Learning to design a minibinder against RimO

The target is the MTTase N-terminal domain of ribosomal protein uS12 methylthiotransferase RimO from Desulfosudis oleivorans.

Target sequence: MKVHLTSLGCAKNQVDSELMLGAFAAEGLTVCDDPAGADVLVVNTCAFIEDAVNEAVDTILALARYKSEGSCRRLIVCGCLPERFGEELAGALPEADFFFGTGAYHRVIEAVAGKES

Starting binder sequence: DDDDDEYLFYKIVKFLKKNGGDFDFVVKSFSPAQKRAFAIEMREFLKKNSEKEAILREARKLLLIFFAKLK

All structures and binding outcomes here are computed predictions, not measurements.

What happens when the binder gets asparagine in place of Asp22 and glutamine in place of Lys71? It is predicted to bind more tightly and becomes the running best. Asn22, in a loop, keeps the backbone hydrogen bond to target Gly91. Terminal Lys71 only grazed target Arg84, whereas Gln71 hydrogen-bonds to its backbone and side chain. Removing a positive charge beside arginine plausibly helps, though neither mutation is tested alone.

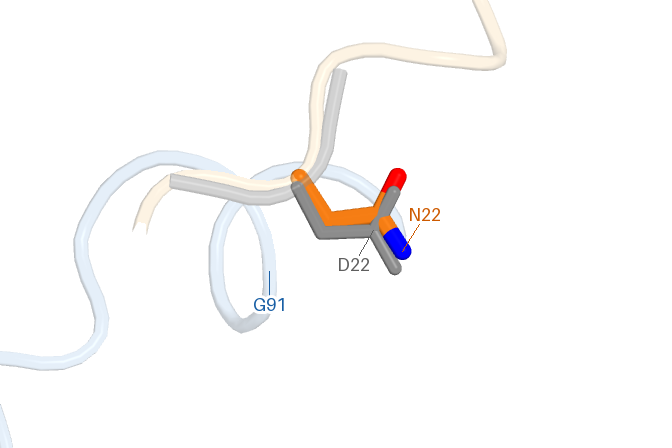
Asparagine in place of Asp22 near target Gly91, with the old side chain gray, the new one orange and target residues blue. These views use one predicted model apiece and draw its polar contacts as dashes; a bond that most other predictions lack is treated as absent in the text.

How does the binder fare with alanine in place of Phe23, methionine in place of Leu64 and lysine in place of Ala68? It is far less likely to bind, by the model, and the mutations are dropped. No reliable complex emerges. Loop residue Phe23 lay against target Ala92, while Leu64 and Ala68, in helix 4, met target Phe85, so a close hydrophobic fit may be spoiled.

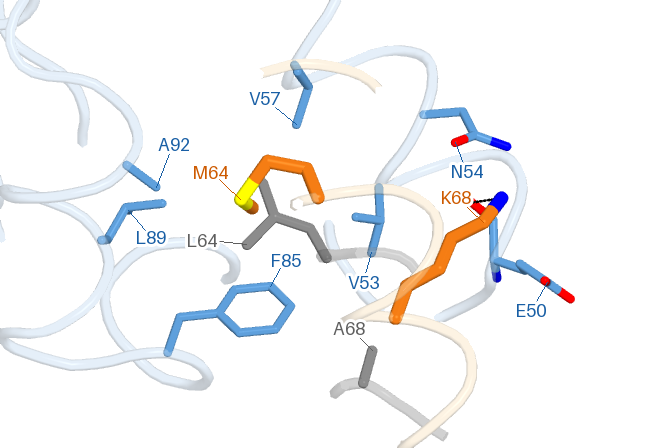
Methionine in place of Leu64 and lysine in place of Ala68, with target Val53, Phe85 and Leu89.

What about isoleucine in place of Phe23 and histidine in place of Phe25? The predicted loss is large, and the running best stands. The original rings rested on target Ala92 and Glu88, respectively. Smaller or more polar replacements may cover them poorly, but the variant's placement is too uncertain to tell.

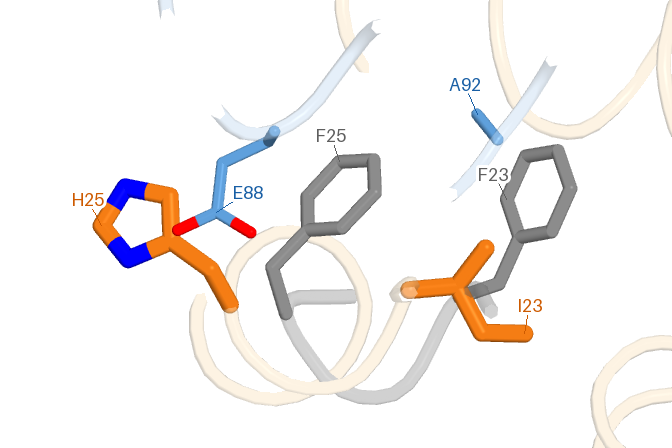
Histidine in place of Phe25 and isoleucine in place of Phe23, overlaid on the earlier pose beside target Glu88 and Ala92.

What follows from tryptophan in place of Phe25, threonine in place of Arg57 and methionine in place of Phe67? The predicted effect is positive, and all three are carried forward. From helix 2, Trp25 reaches target Phe85 as well as Glu88. Thr57 and Met67 preserve contact with target Leu61 and Phe85, respectively, although some packing elsewhere is lost. The larger ring may contribute, but its share cannot be separated.

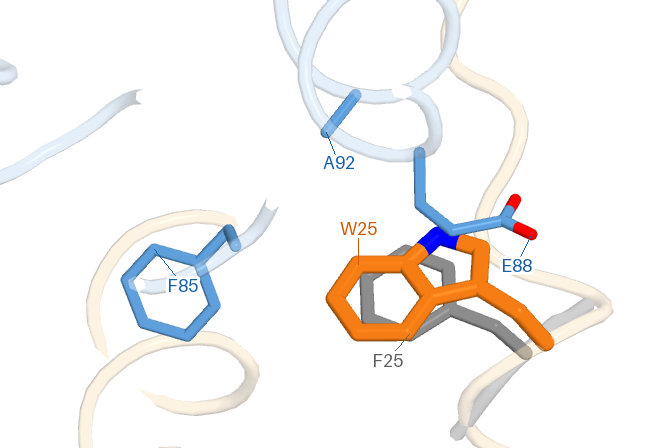
Tryptophan in place of Phe25, with target Phe85, Glu88 and Ala92.

How do lysine in place of Arg60, lysine in place of Ile65 and arginine in place of Lys69 work out in helix 4? The variant is predicted to bind more weakly and is set aside. The salt bridges to target Glu95 and Glu50 survive, but position 60 loses target Leu61 and Leu93, and position 65 loses target Val53. This suggests that nonpolar contact matters alongside charge.

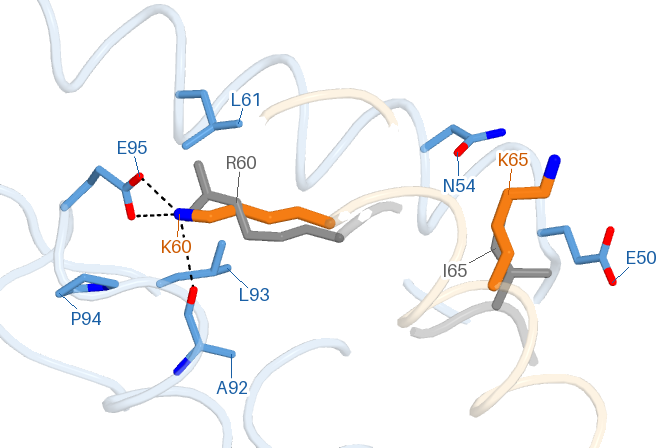
Lysine in place of both Arg60 and Ile65, with target Glu50, Leu61, Leu93 and Glu95.

What if histidine goes in place of Trp25 and tyrosine in place of Lys61? The pair is predicted to be strongly deleterious and is discarded. The model finds no dependable arrangement. Lys61 lay along target Asn54 and Val57 and formed a salt bridge with Asp58, which tyrosine cannot reproduce, though the smaller ring at 25 may also be responsible.

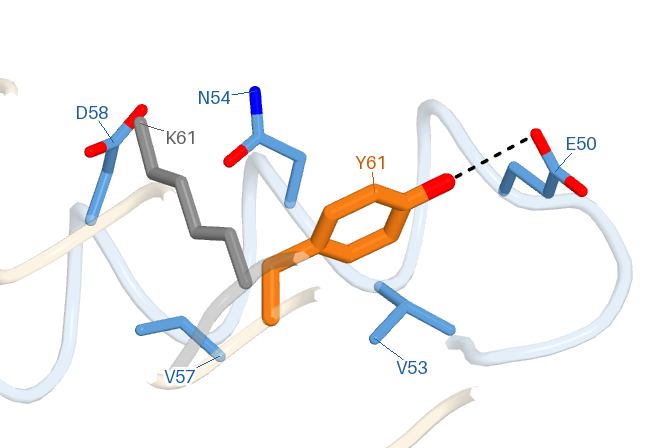
Tyrosine in place of Lys61, with target Asn54, Val57 and Asp58.

What does isoleucine in place of Gly21 do alone? It brings a predicted gain and joins the running best. The loop glycine hardly reached the target, whereas isoleucine settles against target Ala92 and Pro94. Covering this nonpolar patch probably explains the gain, even as binder Met67 loses touch with target Phe85.

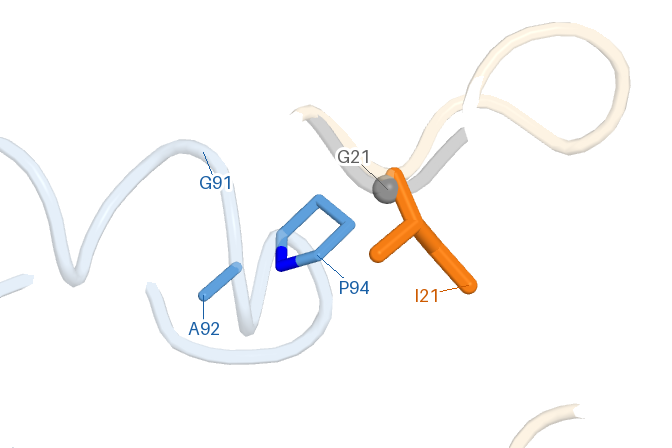
Isoleucine in place of Gly21, with target Gly91, Ala92 and Pro94.

Where do histidine in place of Ile21, lysine in place of Trp25 and tyrosine in place of Arg60 lead? By the model, binding is much less likely, so none is kept. The new contacts cannot be trusted. Arg60 had paired with target Glu95 and hydrogen-bonded to the Ala92 backbone, and losing its charge is one possible cause.

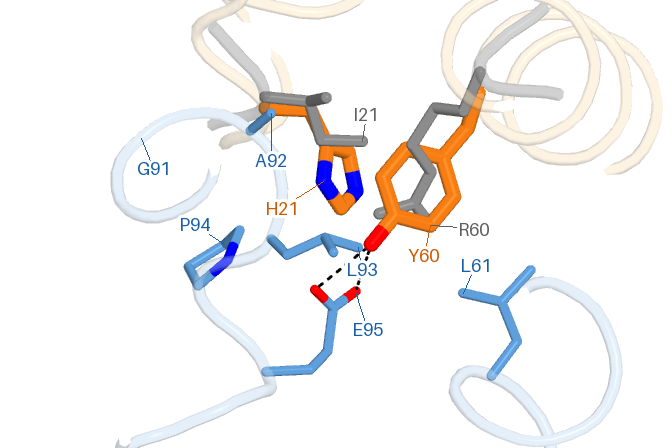
Tyrosine in place of Arg60 and histidine in place of Ile21, with target Ala92, Pro94 and Glu95.

How does a round with phenylalanine in place of Trp25, leucine in place of Phe30 and threonine in place of Ile65 go? It is predicted to be about neutral, leaving the running best unchanged. Phe25 meets target Glu88, as Trp25 does by now, and loop position 30 has no lasting target contact either way. Threonine, branched like isoleucine, still touches target Glu50 and Val53.

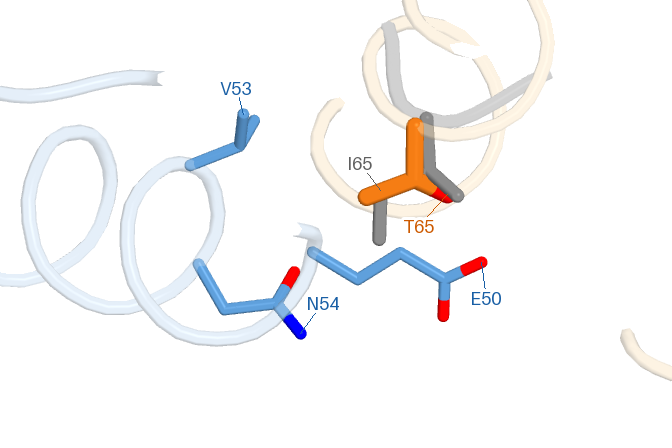
Threonine in place of Ile65, with target Glu50, Val53 and Asn54.

What comes of isoleucine in place of Lys61, phenylalanine in place of Leu64 and lysine in place of Ala68? A large predicted loss rules them out. Phe64 touches more of the target's hydrophobic surface, but the salt bridge to target Asp58 disappears, and Lys68 sits near the positive target Arg84. These electrostatic costs may outweigh the added contact.

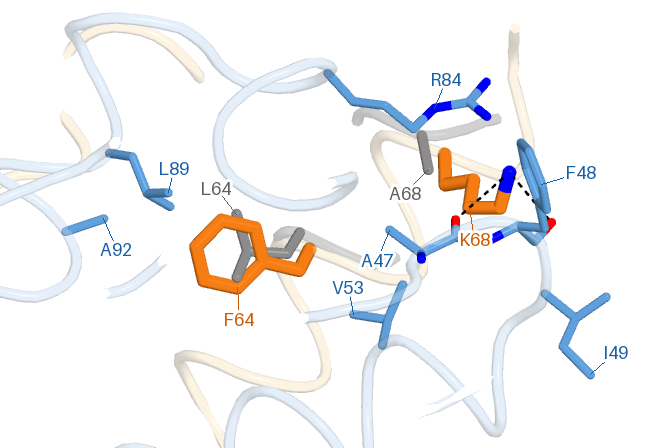
Phenylalanine in place of Leu64 and lysine in place of Ala68, with target Phe48, Val53, Arg84 and Leu89.

And glutamine in place of Gly20, glutamate in place of Arg60 and threonine in place of Ile65? The predicted effect is strongly negative, and the running best stays. No convincing pose is found. Since Thr65 was tolerated earlier, suspicion falls on a negative charge facing target Glu95, although the loop mutation at 20 is not excluded.

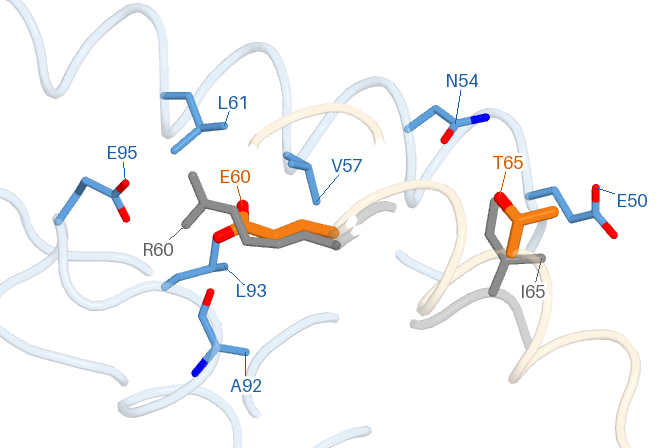
Glutamate in place of Arg60 and threonine in place of Ile65, overlaid on the earlier pose with target Glu50, Leu61 and Glu95.

What is the effect of just alanine in place of Leu64? The binder is predicted to bind far more weakly, so leucine stays. Leu64 rested against target Phe85, and without it the model cannot place the binder reliably. A methyl group seems too short to fill that hydrophobic space.

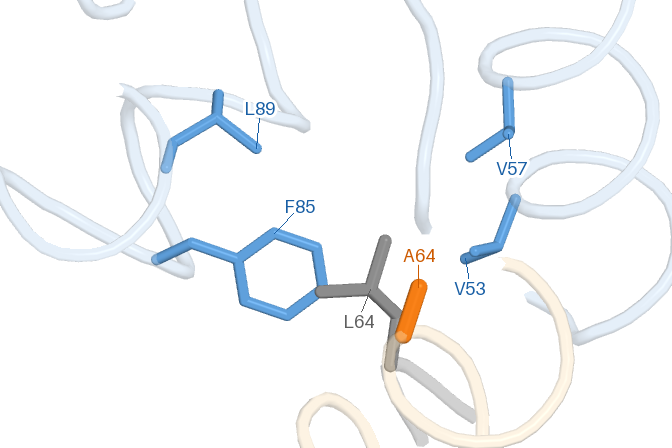
Alanine in place of Leu64, with target Val53, Val57, Phe85 and Leu89.

How about aspartate in place of Gly20, isoleucine in place of Trp25 and glutamine in place of Ala68? They are predicted to be highly deleterious and are not retained. Position 20 remains at the fringe, and Ile25 only brushes target Glu88. Gln68 reaches the target's Ala47 backbone and lies against Arg84, while binder Gln71 loses its bond to that arginine's side chain, perhaps through crowding.

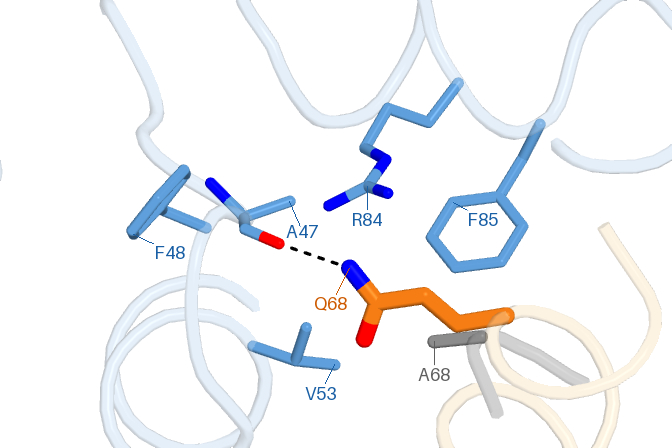
Glutamine in place of Ala68, with target Ala47, Arg84 and Phe85.

What happens with asparagine in place of Lys69? Predicted binding is essentially unchanged, and the running best keeps lysine. A hydrogen bond replaces the salt bridge to target Glu50, suggesting that a neutral polar partner suffices there.

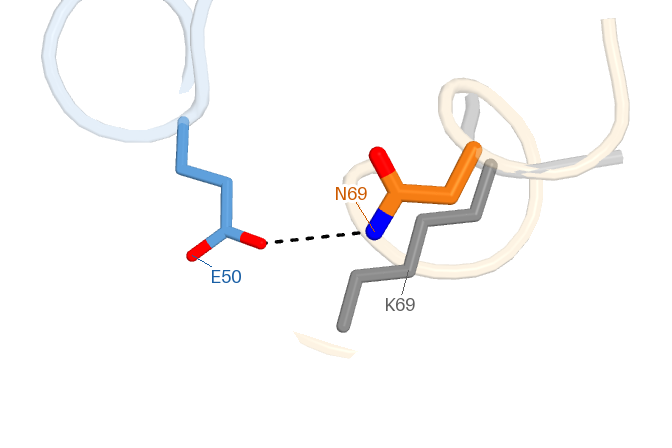
Asparagine in place of Lys69, with target Glu50.

What results from glutamate in place of Trp25, methionine in place of Leu64 and glutamine in place of Ala68? The variant is much less likely to bind, by the model, and is dropped. Met64 spreads over target Val53, Val57, Leu81 and Phe85, but Glu25 leaves target Glu88, possibly repelled. Gln68 again coincides with binder Gln71 losing its bond to the side chain of target Arg84.

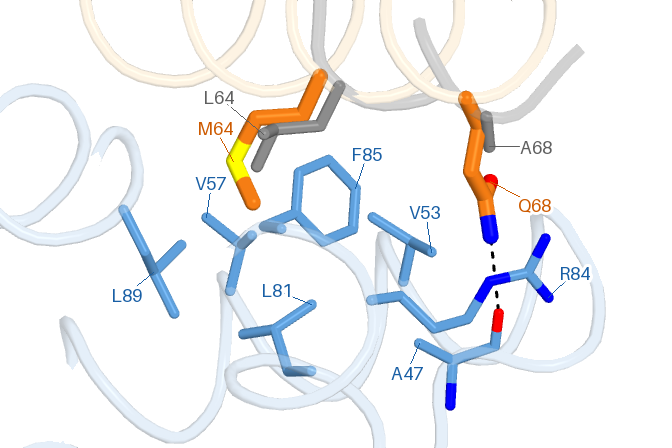
Methionine in place of Leu64 and glutamine in place of Ala68, with target Val53, Leu81, Arg84 and Phe85.

How does helix 4 take tyrosine in place of Arg60, valine in place of Leu64 and asparagine in place of Ile65? The predicted loss is severe, and nothing carries forward. The pose is unresolved, but removing the charge that faced target Glu95 and shortening the side chain against target Phe85 both echo earlier losses.

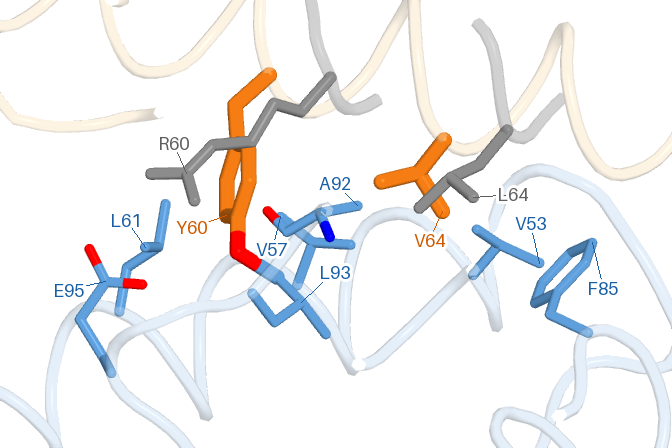
Tyrosine in place of Arg60 and valine in place of Leu64, with target Leu61, Phe85 and Glu95.

What of lysine in place of Trp25, glutamate in place of Lys69 and phenylalanine in place of Gln71? The predicted effect is negative, so the running best holds. Lys25 still lies against target Glu88, but Glu69 no longer engages the like-charged target Glu50. Phe71 trades hydrogen bonds with target Arg84 for contact with Phe85. Either polar loss could contribute.

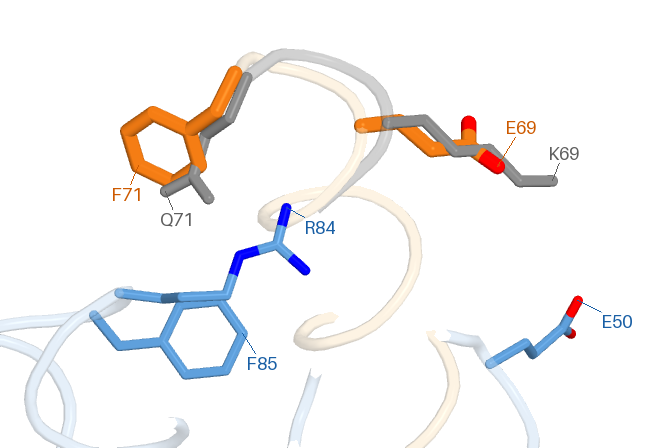
Phenylalanine in place of Gln71 and glutamate in place of Lys69, with target Glu50, Arg84 and Phe85.

The best design overall carries Ile21, Asn22, Trp25, Thr57, Met67 and Gln71. It is predicted to bind far more tightly than the start, with a confidently modelled interface.

Final binder sequence: DDDDDEYLFYKIVKFLKKNGINFDWVVKSFSPAQKRAFAIEMREFLKKNSEKEAILTEARKLLLIFMAKLQ

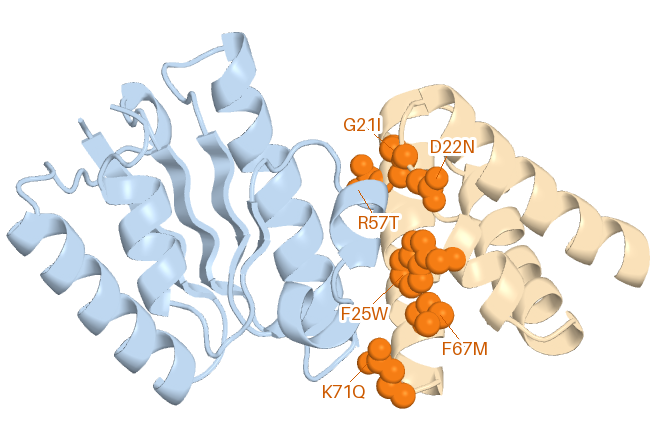
The final complex, with the target pale blue, the binder pale orange and side chains that differ from the start as orange spheres.

The predictions favor an interface built on binder helix 4. Leucine at 64 covers target Phe85, arginine at 60 combines a salt bridge to target Glu95 with packing, and lysine at 61 pairs with target Asp58. Around these, they favor a hydrophobic side chain at 21 against target Ala92 and Pro94, phenylalanine at 23, tryptophan or phenylalanine at 25, and a neutral hydrogen-bonding residue at 71 for target Arg84. Position 65 accepts isoleucine or threonine, and 69 accepts lysine or asparagine.

The predictions disfavor shrinking Leu64, replacing Arg60 or Lys61, enlarging Ala68, and pointing acidic residues at the target's glutamates. Only positions 21, 64 and 69 are tested by single mutations, so the other preferences are inferred from combinations.